Mutations in a minibinder designed against a Mucorales cupin domain

The target was a Cupin 2 conserved barrel domain-containing protein from Mucorales, of which the sequence may represent one domain. Its site comprised a strand near the C-terminus and neighboring loops. Nothing here was measured: all structures and outcomes were computed.

Target sequence: MISSTSSVSSSVSKATSTADQYTPIPHFPACLGGEWKNIIKTPYLKTTMKFRAGTSLPPHHFPTMSRITVLSGSMQIDDLQTSQAYILSQSEDCVIPALLVHEIQFLENVEFEFELNSKDMIIYWDFEER

Starting binder, 86 residues: MDPVALKALEVAEEIAREQGLEIASVEEGEGELAGKRYRAWTYRFKGAPRAVLKAYYYADEDMLVIDFEHTLDSGKKLVIFRVLYL

Modelled complex:
């Protein structure tokens, strides 16, 4: 007996483009860099991102909870409300609460999964000086 | 109004309400970034000359990108970046 698996539905929408290749995040501030791939919106946004060592993301927050899971390299997340820093290396993850203002330092060339409890990517930049 | 333009307006009004602003005008256009063509809308707001919302639509990906910027009197810049797949 040959069982037809349900893999058909999962491969159709993702296979029509260059989804497995990193591309620049469109209209993202060019000085920040940042590339993404494998964008999934069901049930919520999930994507894989890449940033170069020595770059950073200025203060920002999200309207909903997010999760970062490092696939390779390392990054530092600075919680700007408590002044605590979190360094994440391969296979480590961090949950960032909704509305928490933070910034990120990319310590090495990094790849990470980004999940946001939203169907859309939404970033509020808080451009605060310290 | 075509469905994409209506969606862009819907998002612009959502952001305007969130920010306590009211849309004053819209200008439509088009352009190209990294070899990909897009349609564009630029929204400006009543009483807030340093607030602008730009929407970019990429038909090949059925994707709408939103960039809202508001430069306050202090010089501080508030930015909302949003990507929607339609």
């Amino acid at each position: 007996m040959i069982s037809s698996t349900s893999s058909v539905s999962s491969s159709v929408s993702k296979a029509t483009s260059t989804a497995d290749q990193y591309t620049p995040i469109p209209h993202f501030p060019a000085c920040l860099g940042g590339e993404w791939k494998n964008i999934i919106k069901t049930p919520y946004l999930k994507t894989t991102m890449k940033f170069r060592a020595g770059t950073s993301l200025p203060p920002h927050h999200f309207p909903t909870m997010s999760r970062i899971t490092v696939l390779s390299g390392s990054m530092q997340i600075d919680d700007l409300q408590t002044s605590q820093a979190y360094i994440l290396s391969q296979s480590e993850d961090c949950v960032i609460p909704a509305l928490l203002v933070h910034e990120i330092q990319f310590l090495e060339n990094v790849e990470f999964e980004f999940e946001l409890n939203s169907k859309d990517m939404i970033i509020y930049w808080d451009f605060e000086e310290r | 109004m075509d469905p994409v333009a209506l969606k862009a307006l819907e998002v612009a009004e959502e952001i305007a309400r969130e920010q306590g602003l009211e849309i004053a005008s819209v200008e439509e256009g088009e352009g190209e970034l990294a070899g990909k063509r897009y349609r564009a809308w630029t929204y400006r707001f009543k009483g807030a000359p340093r607030a602008v919302l730009k929407a970019y639509y990429y038909a090949d990906e059925d994707m709408l990108v939103i960039d809202f910027e508001h430069t306050l009197d202090s010089g501080k810049k508030l930015v909302i970046f949003r990507v929607l797949y339609l």

Initially, the binder's fifth strand paired with the target's through backbone hydrogen bonds, joining binder V79, F81 and V83 to target W125, I123 and M121, respectively. Binder L33, Y38, Y56, Y58 and V65 surrounded H27 in a target loop. Each mutant was made from the current lead, the best design so far, and compared with it. Mutated positions always refer to the binder.

1. After L to T at position 33 and Y to F at position 56, the binder showed a predicted loss in affinity. Both strand residues had rested against target H27. F56 kept that contact, but the shorter, more polar T33 hardly reached it. Poorer enclosure of the histidine or the missing tyrosine hydroxyl could have been responsible.

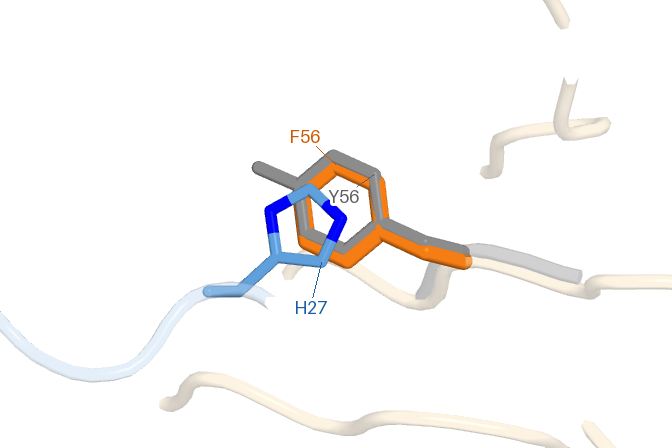
Y to F at position 56 beside target H27, with the old side chain gray, the new one orange and target residues blue. Dashes in these pictures mark polar contacts in a single prediction; a bond that most other predictions lack is treated as absent in the text.

2. With E to R at position 18 and L to R at position 86, predicted affinity was greatly reduced. E18, on the first helix, had hydrogen-bonded to target Y124, while terminal L86 had grazed target K41. The mutant could not be placed reliably, so charge repulsion between R86 and that lysine remained only a conjecture.

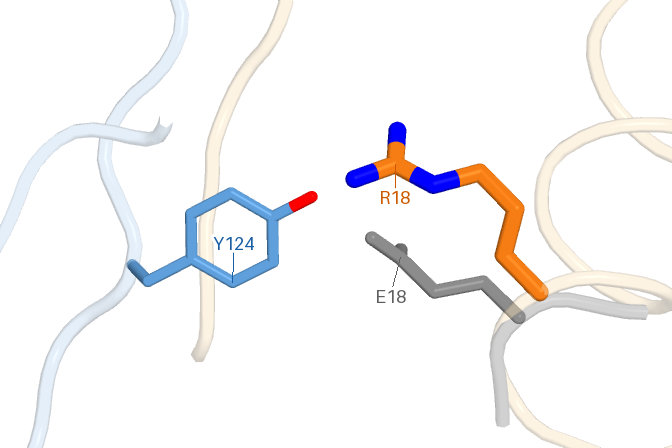
E to R at position 18, overlaid on the earlier pose, with target Y124.

3. Y to W at position 58, I to L at position 80 and Y to I at position 85 together gave a large predicted impairment. Y58 had hydrogen-bonded to target H27, I80 had lain against target Y124, and Y85 had met target I39 and K41. No dependable binding mode emerged. Although the new residues were hydrophobic, their shapes may have fitted poorly.

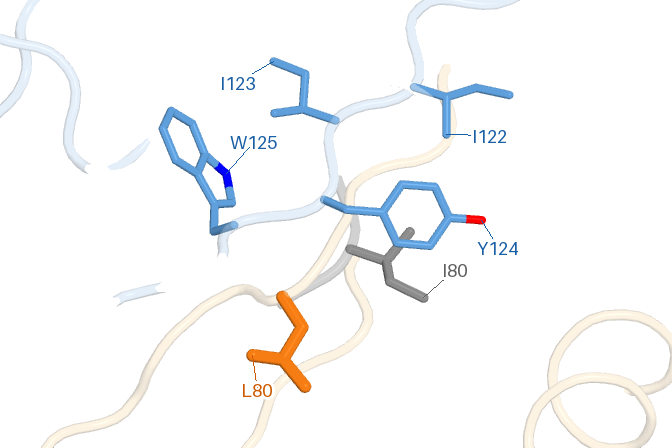
I to L at position 80, overlaid on the earlier pose, with target I122 through W125.

4. The combination of V to L at position 65, K to R at position 76 and L to K at position 84 was predicted to be highly unfavorable for binding. V65 had contacted target P26 and H27, K76 had skimmed target F127 and E128, and L84 had adjoined target D120. Leucine may have crowded the target loop, but the uncertain placement left the cause open.

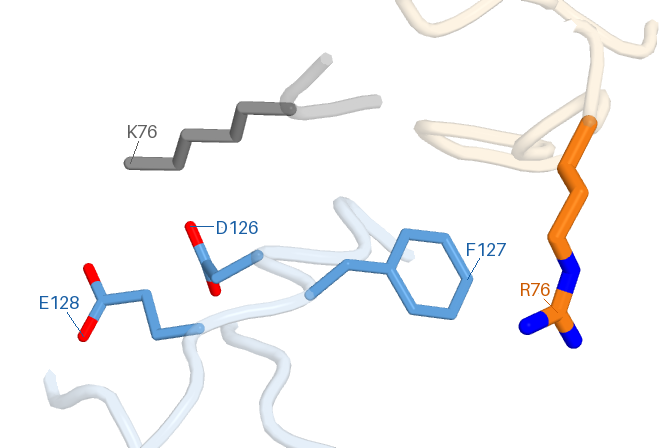
K to R at position 76, overlaid on the earlier pose, with target D126, F127 and E128.

5. The mutant with K to R at position 46 and F to Y at position 81 looked like an improvement in the predictions. Loop position 46 made no persistent target contact in either form. On the pairing strand, Y81 kept phenylalanine's contacts with target I25, F28, M121 and I123, lost that with H27, and gained a hydrogen bond to the target P26 backbone. Its hydroxyl plausibly anchored the loop while the ring filled a hydrophobic pocket. Both mutations were carried forward.

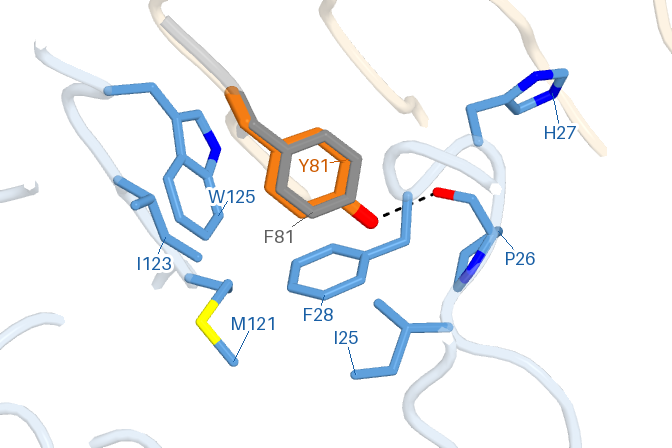
F to Y at position 81 among target I25, P26, H27, F28, M121 and I123.

6. The binder was modified through Y to Q at position 56 and K to E at position 76, and its predicted affinity fell sharply. No trustworthy complex resulted. Glutamine removed an aromatic neighbor of target H27, and glutamate introduced negative charge near target E128; either might have contributed.

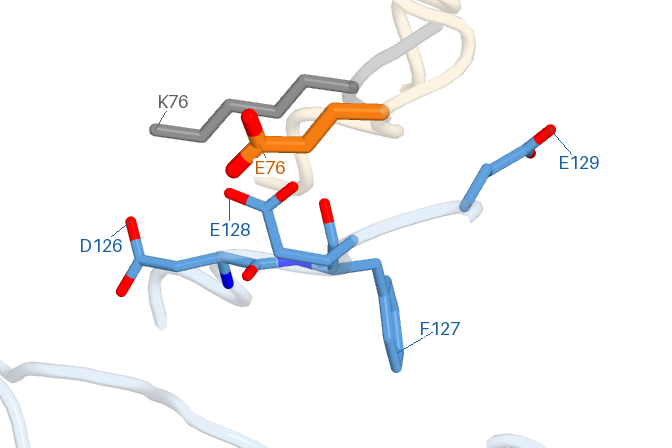
K to E at position 76, overlaid on the earlier pose, with target D126 through E129.

7. After Y to T at position 38 and V to F at position 79, the binder was expected to lose affinity. T38, on the second strand, no longer reached target H27. F79 stayed paired with target W125 but lost target F127, and binder Y81 left target I25. A new hydrogen bond from binder D67 to target H27 apparently did not compensate.

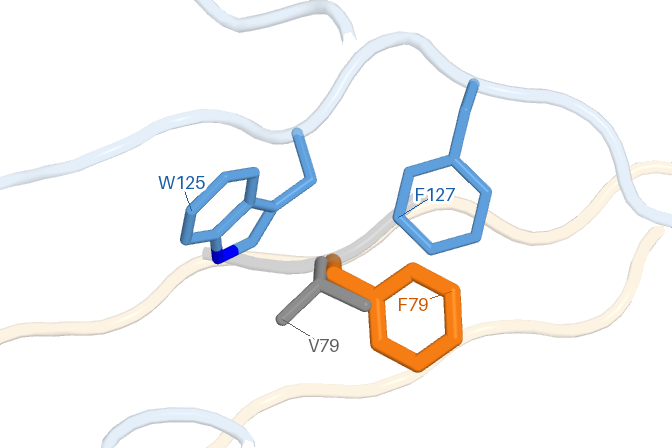
V to F at position 79, with target W125 and F127.

8. Following Y to V at position 81 and R to K at position 82, computed affinity was much reduced. K82 retained arginine's salt bridge to target D120, but the binder shifted: V81 paired with target M121 instead of I123, and binder E18 and L33 lost target Y124 and H27, respectively. The large ring at position 81 may have helped hold the strands in register.

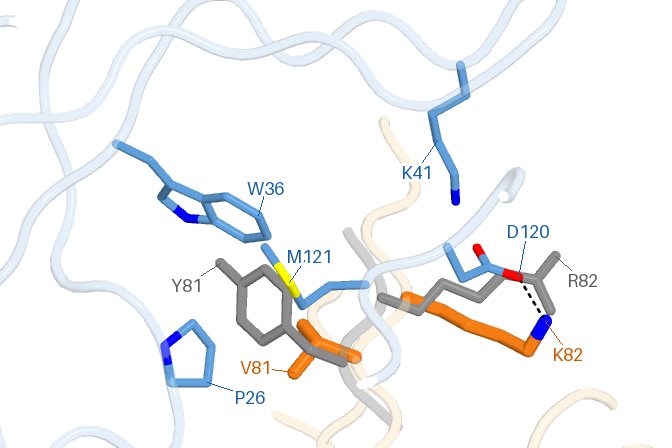
Y to V at position 81 and R to K at position 82, with the old binder overlaid on the new pose, near target P26, W36, K41, D120 and M121.

9. Y to N at position 58 with I to L at position 80 amounted to a severe impairment in the model, which found no reliable placement. Asparagine was probably too short to reproduce tyrosine's contacts with target H27. However, L80, replacing a strand-favoring isoleucine beside target Y124, had also appeared in mutant 3 and remained equally suspect.

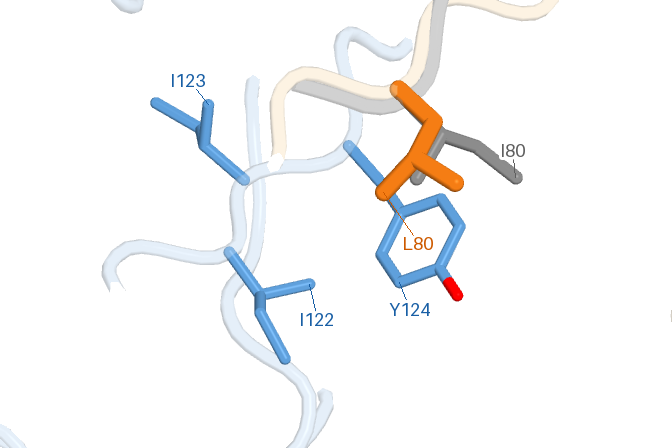
I to L at position 80, with target I122, I123 and Y124.

10. G to R at position 75 with V to I at position 79 was predicted to be roughly neutral for binding. Loop residue R75 gained contact and a backbone hydrogen bond with target E129, which glycine had only brushed. I79 preserved valine's contacts with target W125 and F127. The added peripheral contact brought no evident benefit, and neither mutation was kept.

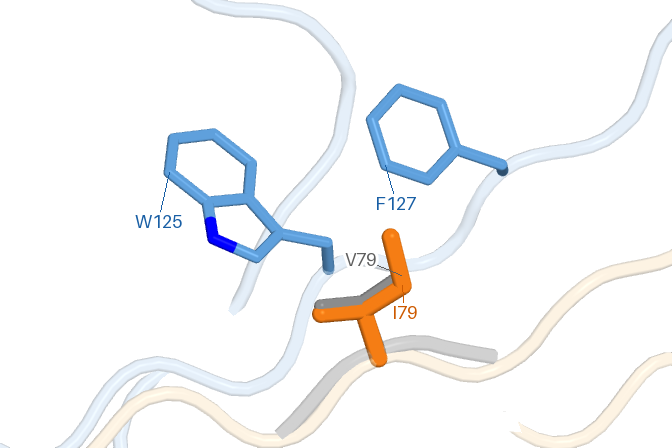
V to I at position 79 beside target W125 and F127.

11. The mutant with Y to H at position 38 and Y to L at position 81 looked like a step backward in predicted affinity. H38 lost touch with target H27. L81 held the strand pairing and met target H27, F28 and I123, but gave up I25, M121 and the hydrogen bond to P26. Both smaller side chains seemed to cover the target loop less completely.

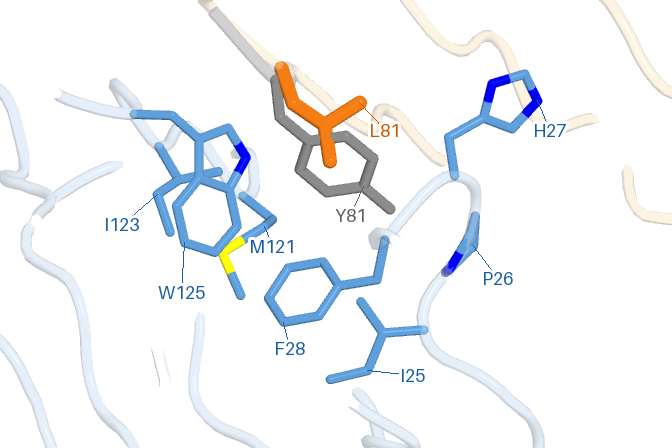
Y to L at position 81 among target I25 through F28, M121 and I123.

12. With V to I at position 79 and V to E at position 83, the binder's modelled affinity dropped steeply. I79 again preserved its contacts and had been tolerated in mutant 10, which pointed to position 83. E83 formed a salt bridge with target K41 but lost valine's side-chain contact with target M121. Placing a carboxylate against target W36 probably cost more than the salt bridge returned.

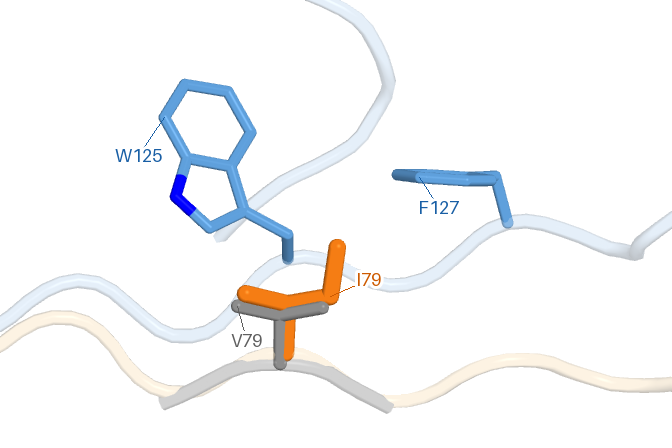
V to I at position 79 next to target W125 and F127.

13. After A to S at position 34 and L to P at position 78, the binder showed a predicted gain in affinity. Loop position 34 stayed clear of the target. P78 lightly touched target W125, as leucine had, and also F127, while binder Y81 gained contact with target P26. Proline may have stiffened the start of the pairing strand, though these small contact changes explained little. Both mutations entered the current lead.

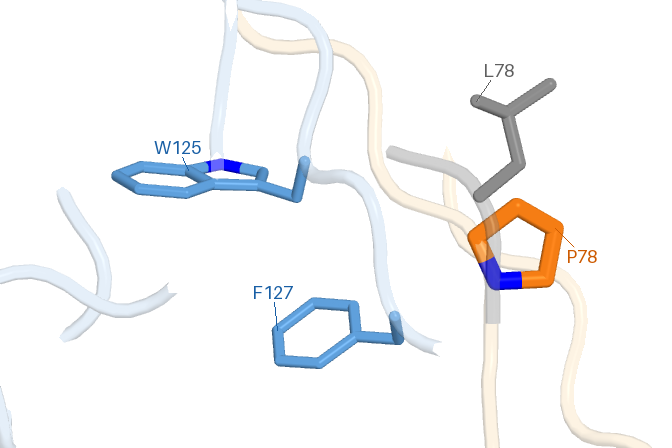
L to P at position 78, with target W125 and F127.

14. For Y to M at position 81 with R to W at position 82, predicted affinity was reduced. M81 lost target I25, P26 and M121, while W82 lay against target D120 and I122 without arginine's salt bridge. Binder L33 and Y38 also left target H27. New backbone bonds to target F127 and E129 apparently could not offset the looser hold on the loop.

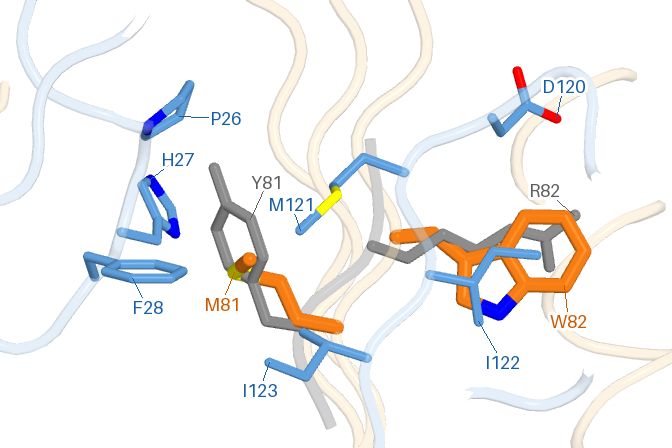
Y to M at position 81 and R to W at position 82, with target P26 through F28 and D120 through I123.

15. V to I at position 11, E to K at position 18 and R to Q at position 82 jointly gave a predicted improvement. Helix position 11 remained off the interface. K18 abandoned target Y124, and Q82 kept target I122 but lost the salt bridge to D120, so neither lost interaction appeared essential. Binder L33 gained target P26, L84 gained target I122, and Y85 exchanged contact with target I39 for a backbone hydrogen bond to target K119. The strand's end may have seated better, but no single mutation could be credited. All three were carried forward.

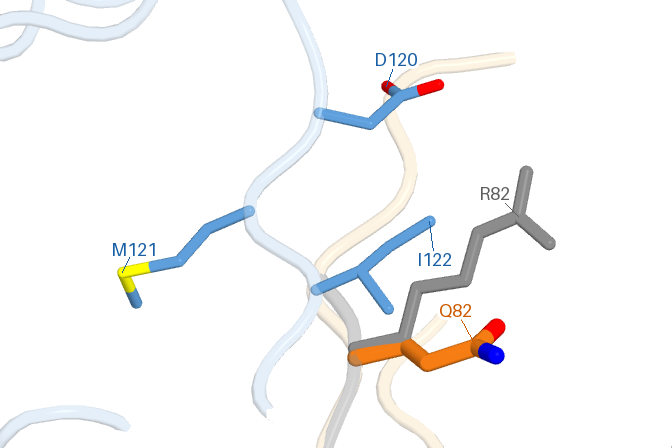
R to Q at position 82, with target D120, M121 and I122.

16. E to F at position 61 with Y to K at position 81 was computed to be strongly unfavorable for binding, and the mutant's placement was uncertain. Loop residue E61 had only grazed target K41. The likelier cause was lysine's charge in the hydrophobic pocket that tyrosine had filled.

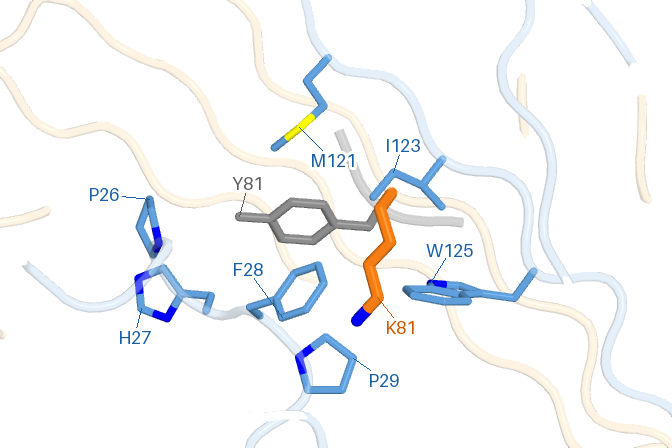
Y to K at position 81, overlaid on the earlier pose, near target P26, F28, M121 and I123.

17. The mutant with Y to F at position 58 and P to A at position 78 looked like a major step backward in the predictions. F58 touched target P26 and H27 but lacked the hydroxyl that had bonded to the histidine. A78 lost the contacts that proline made in the current lead, with target P29 and W125. Either loss could have mattered.

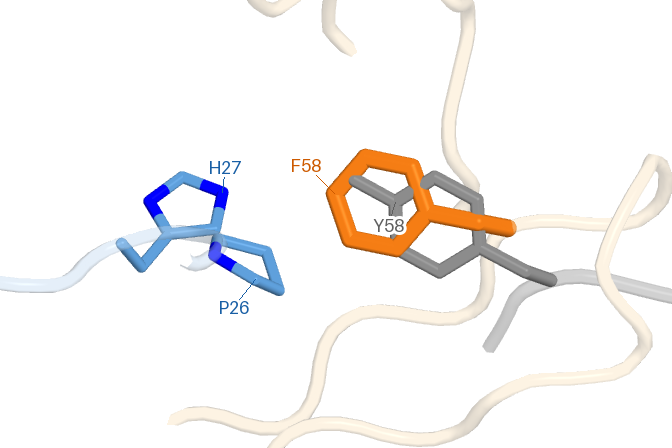
Y to F at position 58, with target P26 and H27.

18. The binder was altered through Y to F at position 56 and V to Y at position 79, and its predicted affinity fell. F56 still met target H27. Y79 added side-chain contact with target W125, but binder P78 lost target P29 and W125, and binder Y81 lost contact with target P26. The bulky ring may have displaced its neighbors, although F56, shared with mutant 1, could also have contributed.

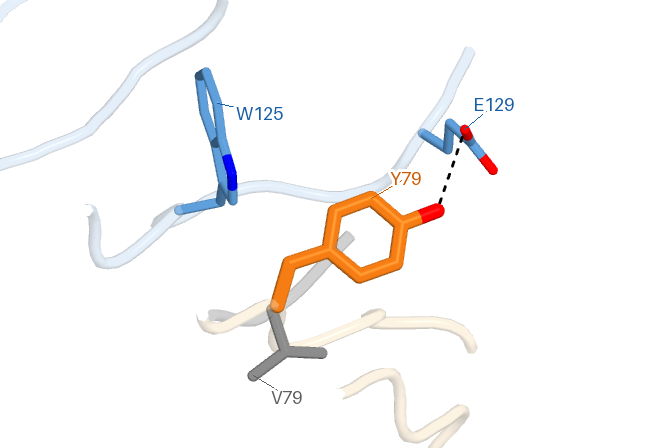
V to Y at position 79, with target W125 and E129.

Mutant 15 was the best design overall, with a confidently modelled interface and predicted binding far better than the starting binder's. It carried I11, K18, S34, R46, P78, Y81 and Q82.

Final binder: MDPVALKALEIAEEIARKQGLEIASVEEGEGELSGKRYRAWTYRFRGAPRAVLKAYYYADEDMLVIDFEHTLDSGKKPVIYQVLYL

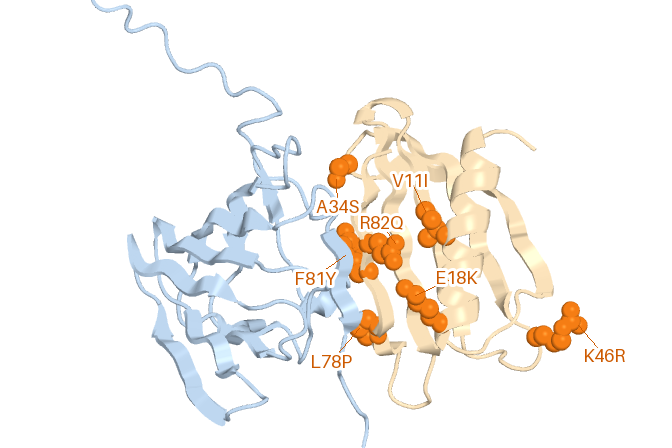
The final complex, with the target pale blue, the binder pale orange and side chains differing from the start as orange spheres.

The predictions favored a binder that paired with the target's M121 to W125 strand while enclosing the loop around H27. Because mutations came in groups, individual preferences remained inferences. At binder position 81, tyrosine offered both a ring for the hydrophobic pocket and a hydroxyl for the target P26 backbone; mutants with valine, leucine, methionine or lysine there fared worse. Around target H27, the favored binder residues were hydrophobic L33 and V65 and tyrosines 38, 56 and 58, the last supplying a hydrogen bond.

Along the binder's pairing strand, the predictions favored proline at 78, valine or isoleucine at 79, isoleucine at 80 and a small hydrophobic residue at 83, with L84 and Y85 holding the end and no need for a charge at 82. They argued against aromatic bulk at 79, charge at 81 or 83, and shortening the side chains around target H27.